Scientist: What surface does this nanobody cover on its target, a DUF7674 family protein from Lysobacter?

Colleague: A mostly helical face with adjoining loops, mixing aromatic, aliphatic and charged side chains. The structures and binding effects here are all computed, and none is measured.

Scientist: The target sequence is MNYDQAAMELASRVRRRFPEEASRTDLWLEERGSADLPQSGYLWIEAFAGRVTDAVRDRRSANVIELTGFFAVEYREGSAAVQHIIDVAFAENILFGIDADARRWAWPHIATAIRQLYAGIWGVPRP

The starting nanobody is QVQLQESGGGLVQPGGSLRLSCAASGTISEIYTTGWYRQAPGKERELVASIKVYMGIQYAESVEGRFTISRDNVKNTLYLQMNSLKPEDTAMYYCRDPGGNSWGQGTQVTVSS

Computed backbone of the complex, before any changes:
Amino acid sequence: MNYDQAAMELASRVRRRFPEEASRTDLWLEERGSADLPQSGYLWIEAFAGRVTDAVRDRRSANVIELTGFFAVEYREGSAAVQHIIDVAFAENILFGIDADARRWAWPHIATAIRQLYAGIWGVPRP
Amino acid sequence: QVQLQESGGGLVQPGGSLRLSCAASGTISEIYTTGWYRQAPGKERELVASIKVYMGIQYAESVEGRFTISRDNVKNTLYLQMNSLKPEDTAMYYCRDPGGNSWGQGTQVTVSS
């Protein structure tokens, strides 16, 4: 099963909604040699989750709400393929490398559908 | 369609070492997100280590310094070298390819004296 077409289409919608965050994601990937690797919508969405991670580190609650809220809408309205990509590429990775205090702070700001996906793999962050 | 097969688990004394392998069947020209997860009886499944194309290697705090994840792209095999094993490392260990929505069948690691 190859979900990459759905991921590329999702990435296009993300780029239109969040052009500044998308540009930072492109630069982040370029700095890590993306020009030398095959194009992948999955890997782009995975990298974009880092924009939520950045917002959490900086305690920027409005960005956490906006970013995760967009993906929650895409999840509710999306195909099974889009739902899978949001689960394993985005939701799984939004708190990657974040310490426990930051995860607890972030939890109420993350859209409910995205929290549920995250908790399905990692459990709910504890107080 | 990619299938994953873990191996290398077993019974070991505290302080011992094991090397887990995860062989992939089919074509994996690119491992999107791959990692080792574990689940002990009565506990939630947890990430142990991951290796990602752009984000690099991450370890759970409980295994950092003791476990090493690596990948052999020629053999399409993911490894987890586990050193200084403790009883709390006892669990079923799984590898995962979330891009293909795949889990392996698991390999049991038991650490007891």
């Amino acid at each position: 099963m190859n979900y990459d077409q759905a991921a590329m289409e999702l990435a296009s919608r993300v780029r239109r909604r969040f052009p500044e965050e998308a540009s930072r994601t492109d630069l982040w990937l370029e700095e890590r040699g993306s020009a030398d690797l095959p194009q992948s919508g999955y890997l782009w969405i995975e990298a974009f989750a880092g924009r939520v991670t950045d917002a959490v580190r900086d305690r920027r609650s409005a960005n956490v709400i906006e970013l995760t809220g967009f993906f929650a809408v895409e999840y509710r309205e999306g195909s099974a393929a889009v739902q899978h990509i949001i689960d394993v590429a985005f939701a799984e990775n939004i708190l990657f490398g974040i310490d426990a205090d930051a995860r607890r702070w972030a939890w109420p700001h993350i859209a409910t559908a995205i929290r549920q996906l995250y908790a399905g793999i990692w459990g709910v962050p504890r107080p | 369609q990619v299938q994953l097969q873990e191996s290398g688990g077993g019974l070991v004394q505290p302080g011992g070492s094991l090397r887990l392998s995860c062989a992939a069947s089919g074509t994996i020209s690119e491992i999107y997100t791959t990692g080792w997860y574990r689940q002990a009886p009565g506990k939630e499944r947890e990430l142990v280590a991951s290796i990602k194309v752009y984000m690099g290697i991450q370890y759970a705090e409980s295994v950092e310094g003791r476990f090493t994840i690596s990948r052999d792209n020629v053999k399409n095999t993911l490894y987890l070298q586990m050193n200084s094993l403790k009883p709390e490392d006892t669990a079923m260990y799984y590898c995962r390819d979330p891009g293909g929505n795949s889990w392996g069948q698991g390999t049991q690691v038991t650490v007891s004296s």

Numbering is sequential along each chain, without an antibody scheme. Each step is compared with the reference, the best design so far. What does arginine in place of the binder's Tyr54 do?

Colleague: Predicted affinity falls sharply. This CDR2 tyrosine lies against the target's Trp28, Leu29, Arg32, Ser34, Leu37 and Leu43, whereas the variant cannot be placed reliably. A positive charge probably suits neither that greasy pocket nor its arginine.

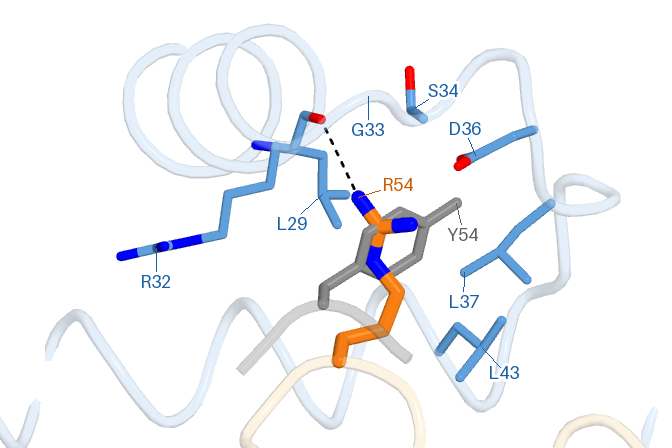
Arginine in place of Tyr54 near target Leu29, Arg32 and Leu43, with the old side chain gray, the new orange and the target blue. Only one of the repeated predictions is pictured each time, with dashes for its possible hydrogen bonds; the text counts only contacts that most of the models share.

Scientist: And arginine in place of Met55, next along the binder?

Colleague: Predicted affinity holds steady. Arginine keeps methionine's contacts with target Trp28 and Phe96, and hydrogen-bonds to Thr53 and the backbone of Glu46 and Asn93. Those bonds may only repay the cost of burying a charge.

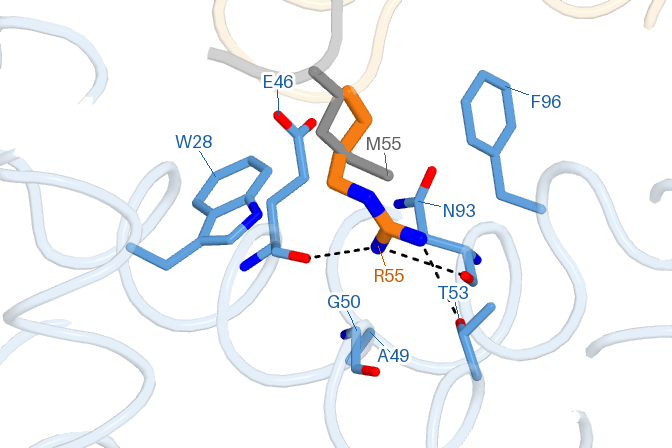
Arginine in place of Met55, with target Trp28, Glu46 and Phe96.

Scientist: What about asparagine in place of Tyr32, in CDR1?

Colleague: The variant is expected to bind about as well. Tyrosine rests on target Tyr42 and Leu43, while asparagine only grazes Tyr42, and binder Thr33 loses its contacts too. These interactions seem dispensable.

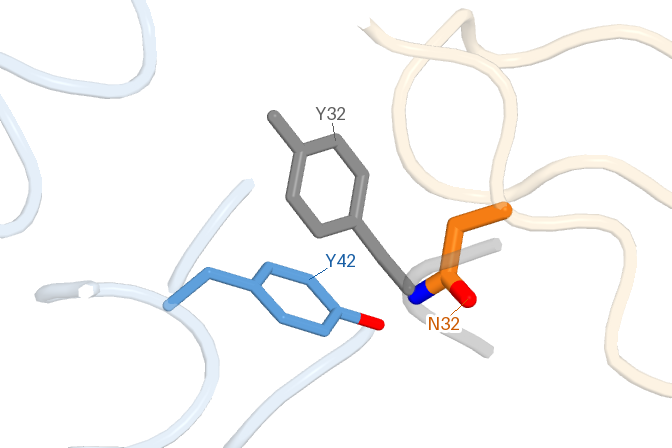
Asparagine in place of Tyr32 near target Tyr42, with the old binder overlaid on the new pose.

Scientist: In CDR3, serine in place of Pro98?

Colleague: No real difference is predicted. Both residues touch target Val88 and make a backbone hydrogen bond to His84, so proline's ring appears unnecessary.

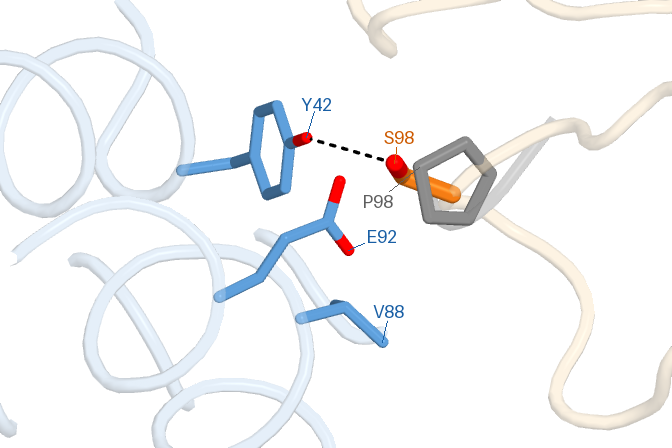
Serine in place of Pro98, with target Tyr42, Val88 and Glu92.

Scientist: How does leucine in place of the binder's Thr33 fare?

Colleague: Predicted affinity stays level. Threonine touches target Tyr42 and hydrogen-bonds to Glu46, and leucine makes no lasting contact, again suggesting that this part of CDR1 contributes little.

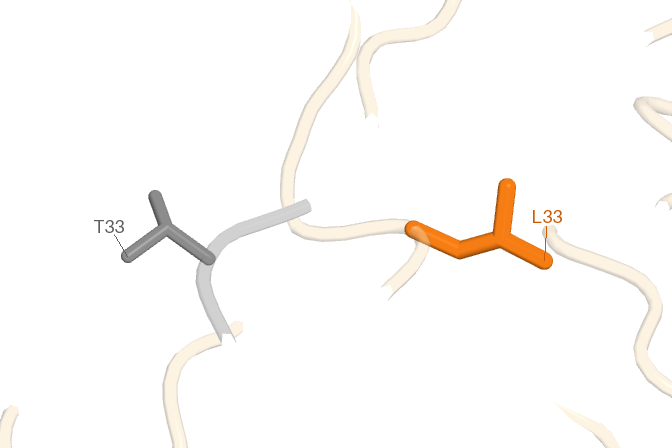
Leucine in place of Thr33, with the old binder overlaid on the new pose and no target residue close enough to draw.

Scientist: Suppose the binder takes threonine in place of Ser50, arginine in place of Lys52, phenylalanine in place of Tyr54 and tyrosine in place of Gly99.

Colleague: Together they leave predicted stability much the same. Binder Thr50 stays out of contact, and Phe54 keeps the tyrosine's partners. Arg52 retains the salt bridge to target Glu46 and adds one to Glu92, but leaves Phe96. Binder Tyr99 reaches target Asp4 and Tyr42. Gains and losses could be cancelling, and the starting design remains the reference.

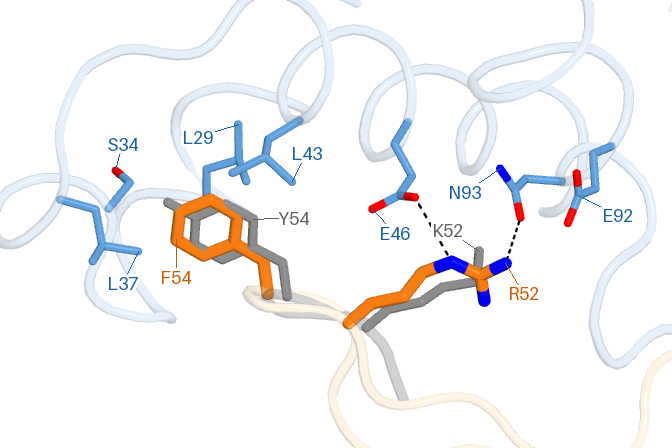
Phenylalanine in place of Tyr54 and arginine in place of Lys52, with target Leu37, Leu43, Glu46 and Glu92.

Scientist: What happens with lysine in place of the binder's Pro98?

Colleague: It is predicted to stabilize the complex greatly, and becomes the reference. Lysine keeps the contacts with target His84 and Val88, lies against Tyr42 and forms a salt bridge with Glu92. The pose shifts, bringing binder Tyr32 onto target Leu37 and Pro38, while binder Lys52 loses its bridge to Glu46. Since serine made no difference, lysine's reach and charge probably matter.

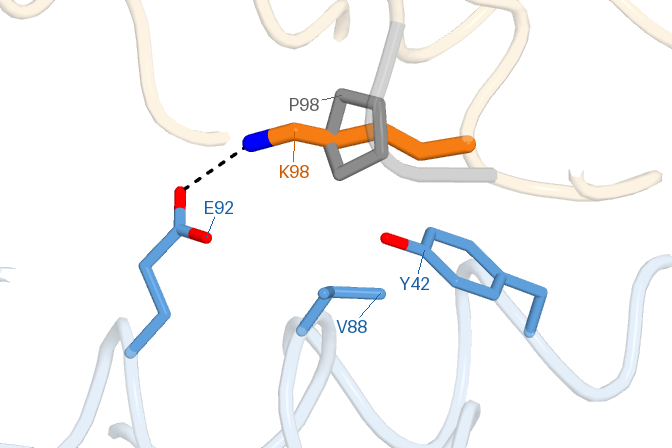
Lysine in place of Pro98, with target Tyr42, Val88 and Glu92.

Scientist: Further along CDR3, tyrosine in place of Asn101?

Colleague: That is expected to be a much weaker binder. Asparagine hydrogen-bonds to target Tyr3 and touches His84, whereas tyrosine merely leans on Tyr3. The pose moves, and binder Lys98 loses its bonds to target His84 and Glu92. The ring may be too bulky here.

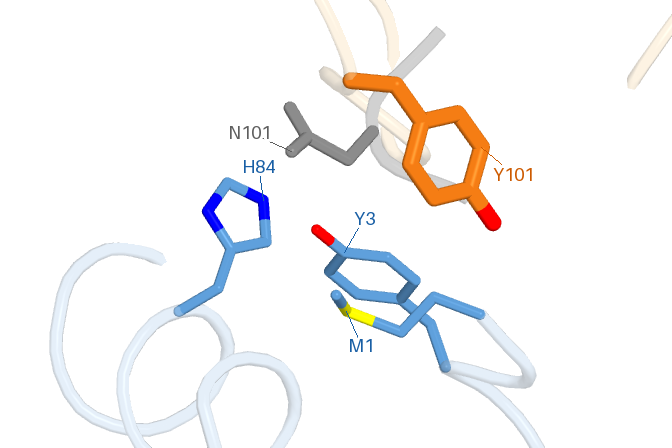
Tyrosine in place of Asn101, with target Met1, Tyr3 and His84.

Scientist: And lysine in place of Gln58, in CDR2?

Colleague: Predicted affinity falls. Both residues contact target Phe96 and Trp122, though binder Tyr32 slips off target Leu37. The contacts offer no clear explanation.

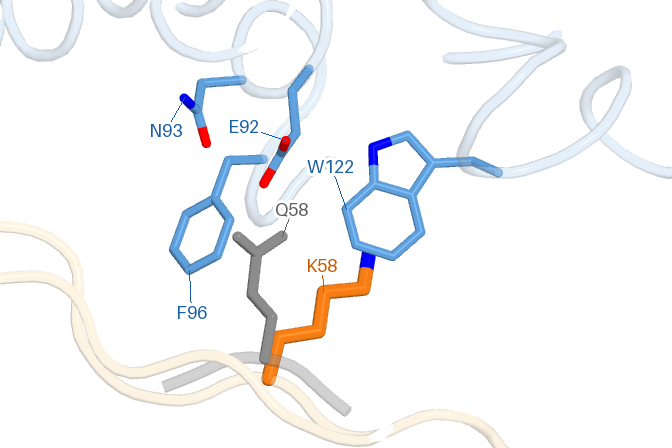
Lysine in place of Gln58, with target Phe96 and Trp122.

Scientist: What does alanine in place of the binder's Tyr54 do?

Colleague: It is predicted to destabilize the complex severely. Of the ring's partners on the target, only Trp28 remains, so the pocket is presumably left mostly empty.

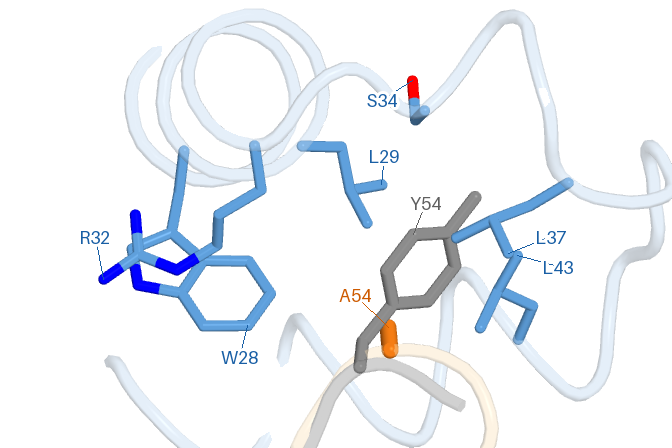
Alanine in place of Tyr54, with target Trp28, Arg32, Leu37 and Leu43.

Scientist: How about lysine in place of the binder's Ser50?

Colleague: Predicted affinity drops steeply. Serine just brushes target Glu92, and with lysine no dependable pose emerges. Despite the nearby acid, there may be no room for a long side chain.

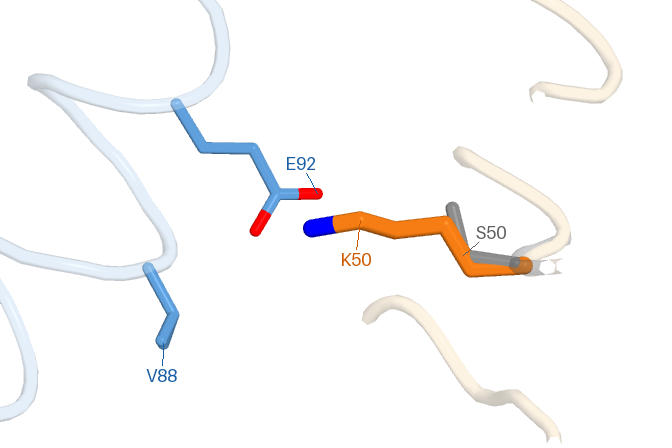
Lysine in place of Ser50 near target Val88 and Glu92, with the variant overlaid on the earlier pose.

Scientist: Alanine in place of the binder's Tyr32?

Colleague: Expected binding is essentially unchanged, although the contacts with target Leu37, Pro38 and Leu43 all vanish. As with asparagine, a visible contact need not be an important one.

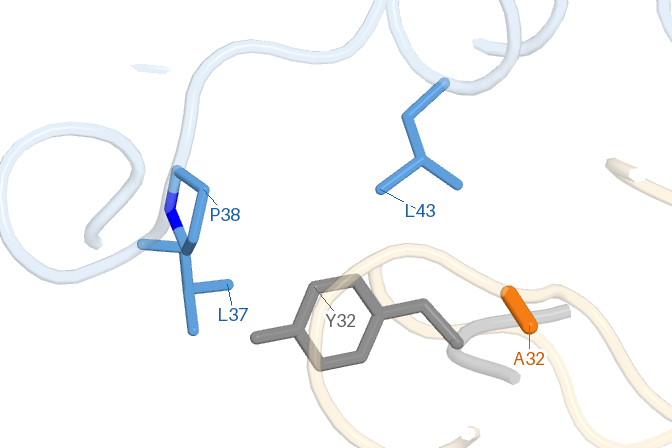
Alanine in place of Tyr32, with target Leu37, Pro38 and Leu43.

Scientist: And isoleucine in place of the binder's Tyr54?

Colleague: A far weaker binder is expected. Isoleucine still touches target Trp28, Arg32, Leu37 and Leu43, but misses Leu29 and Ser34, and the CDR1 contacts rearrange. Hydrophobicity alone seems insufficient without a broad, flat ring.

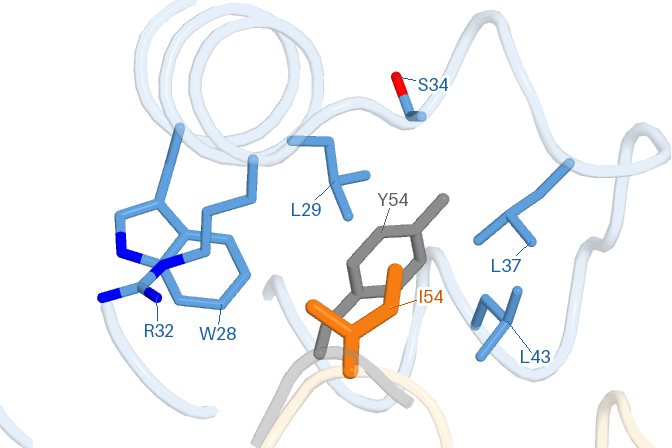
Isoleucine in place of Tyr54, with target Trp28, Leu29, Ser34 and Leu43.

Scientist: Now give the binder lysine in place of Ser29, alanine in place of Lys52, asparagine in place of Tyr59 and valine in place of Asn101.

Colleague: The combination is predicted to destabilize the complex strongly. The pose shifts, and binder positions 29 and 59 lose touch with target Pro38 and Trp122, respectively. Alanine forfeits Lys52's hold on target Glu46, Asn93 and Glu92, its salt-bridge partner in this reference. Valine keeps target His84 but loses Tyr3. The lost polar bonds are plausible causes, though no change is isolated.

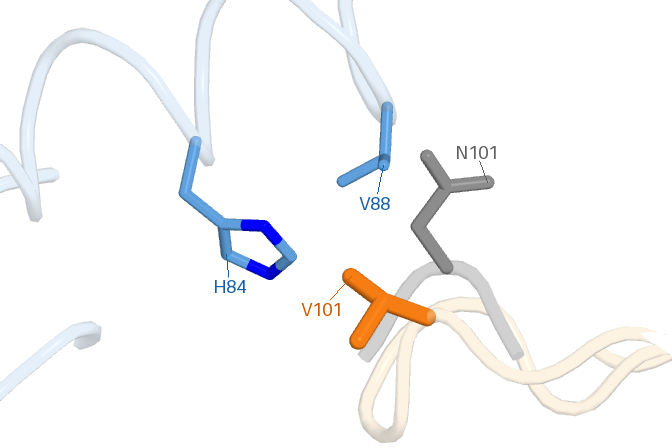
Valine in place of Asn101 near target His84 and Val88, with the old binder overlaid on the new pose.

Scientist: What about isoleucine in place of the binder's Met55?

Colleague: Predicted affinity rises, making this the reference. Isoleucine touches the same target residues, Glu46, Asn93 and Phe96, and binder Lys52 gains packing against Asn93. The stiffer, branched side chain may simply fit more snugly.

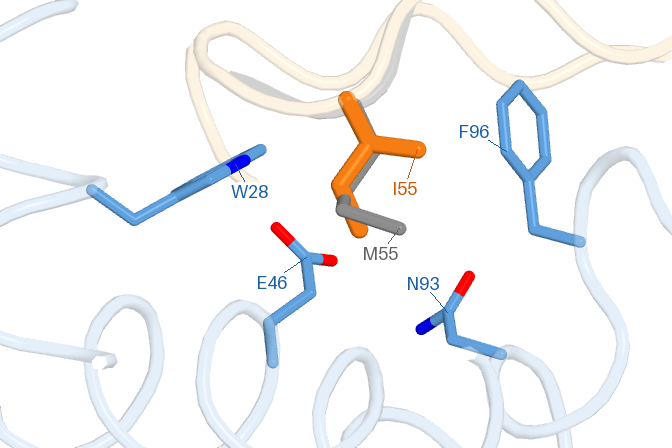
Isoleucine in place of Met55, with target Glu46, Asn93 and Phe96.

Scientist: Tyrosine in place of Gly100, in CDR3?

Colleague: That is expected to be a weaker binder. Glycine skims target Tyr3, and tyrosine only skims Met1 and Tyr3. In this setting the ring may constrain the loop without finding a useful partner.

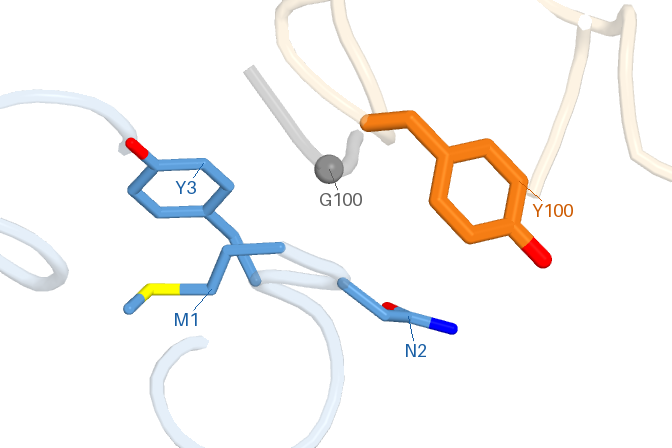
Tyrosine in place of Gly100, with target Met1, Asn2 and Tyr3.

Scientist: Take a binder with glutamate in place of Ser29, leucine in place of Thr33, aspartate in place of Tyr54 and serine in place of Asn101.

Colleague: Predicted affinity plunges, and no reliable pose remains to show what becomes of the old contacts. Replacing the pocket's ring with a small acid is a likely cause, given the other results at position 54, but the blame cannot be apportioned.

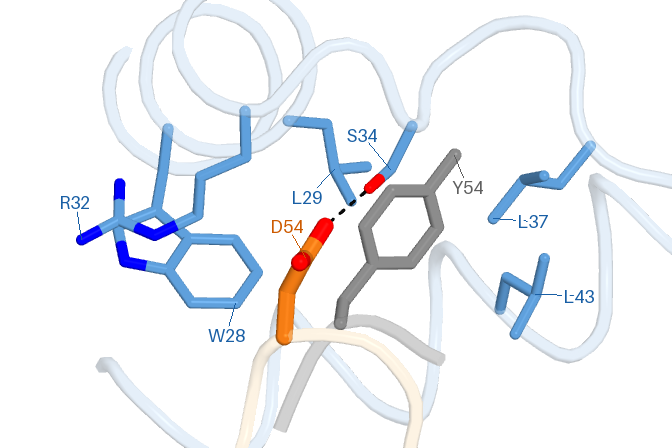
Aspartate in place of Tyr54, with target Trp28, Arg32, Leu37 and Leu43.

Scientist: And one with serine in place of Thr33, arginine in place of Lys52, glutamate in place of Gly99 and tyrosine in place of Gly100?

Colleague: This set is predicted to stabilize the complex and becomes the reference. Binder Ser33 keeps target Tyr42 and gains a hydrogen bond to Glu46. Arginine preserves lysine's bonds to target Glu92 and Asn93, and binder Ser50 now bonds to Glu92 too. Binder Glu99 hydrogen-bonds to target Ser40 and rests on Tyr42, though close to the like charge of Asp4. Binder Tyr100, unfavorable alone, now hydrogen-bonds to Asp4, so its effect may depend on its neighbours. The credit belongs to the set.

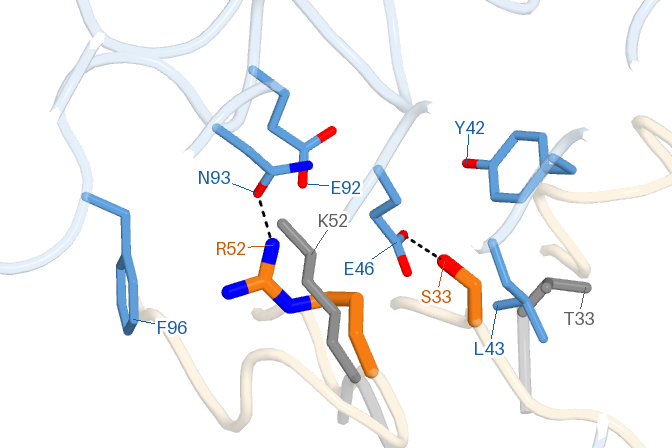
Arginine in place of Lys52 and serine in place of Thr33, with target Tyr42, Glu46, Glu92 and Asn93.

Scientist: What does glutamate in place of the binder's Ile55 do?

Colleague: It is predicted to destabilize the complex. Glutamate leaves target Glu46, Asn93 and Phe96 for Trp28 and a salt bridge with Arg32. Binder Arg52 and Gln58 pick up contacts, but Arg52 loses its bridge to target Glu92. The new pairing apparently fails to cover those losses.

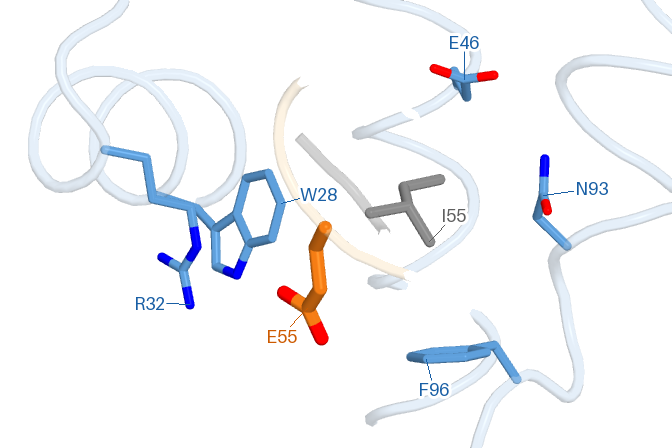
Glutamate in place of Ile55, with target Trp28, Arg32, Glu46 and Phe96.

Scientist: Which design comes out best overall?

Colleague: The one carrying Ser33, Arg52, Ile55, Lys98, Glu99 and Tyr100. It has a confidently modelled interface and is expected to be a much stronger binder than the starting nanobody.

Its sequence is QVQLQESGGGLVQPGGSLRLSCAASGTISEIYSTGWYRQAPGKERELVASIRVYIGIQYAESVEGRFTISRDNVKNTLYLQMNSLKPEDTAMYYCRDKEYNSWGQGTQVTVSS

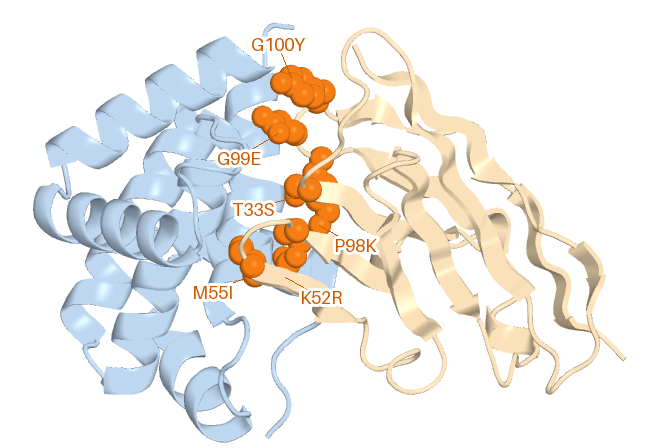
The final complex, with the target pale blue, the binder pale orange and side chains that differ from the start as orange spheres.

Scientist: So what does this target want from a binder?

Colleague: The predictions favor an aromatic ring at binder position 54, filling the pocket between target Trp28 and Leu43, and lysine at 98, reaching target Glu92. They also favor a positive side chain at binder position 52 near that acid, isoleucine at 55 against target Phe96, glutamine at 58 and asparagine at 101 beside target Tyr3. Binder positions 32 and 33 are forgiving, while Glu99 and Tyr100 are supported only within their set. The changes to avoid in the binder are a non-aromatic residue at 54, lysine at 50 or 58, glutamate at 55, and tyrosine at 101 or on its own at 100.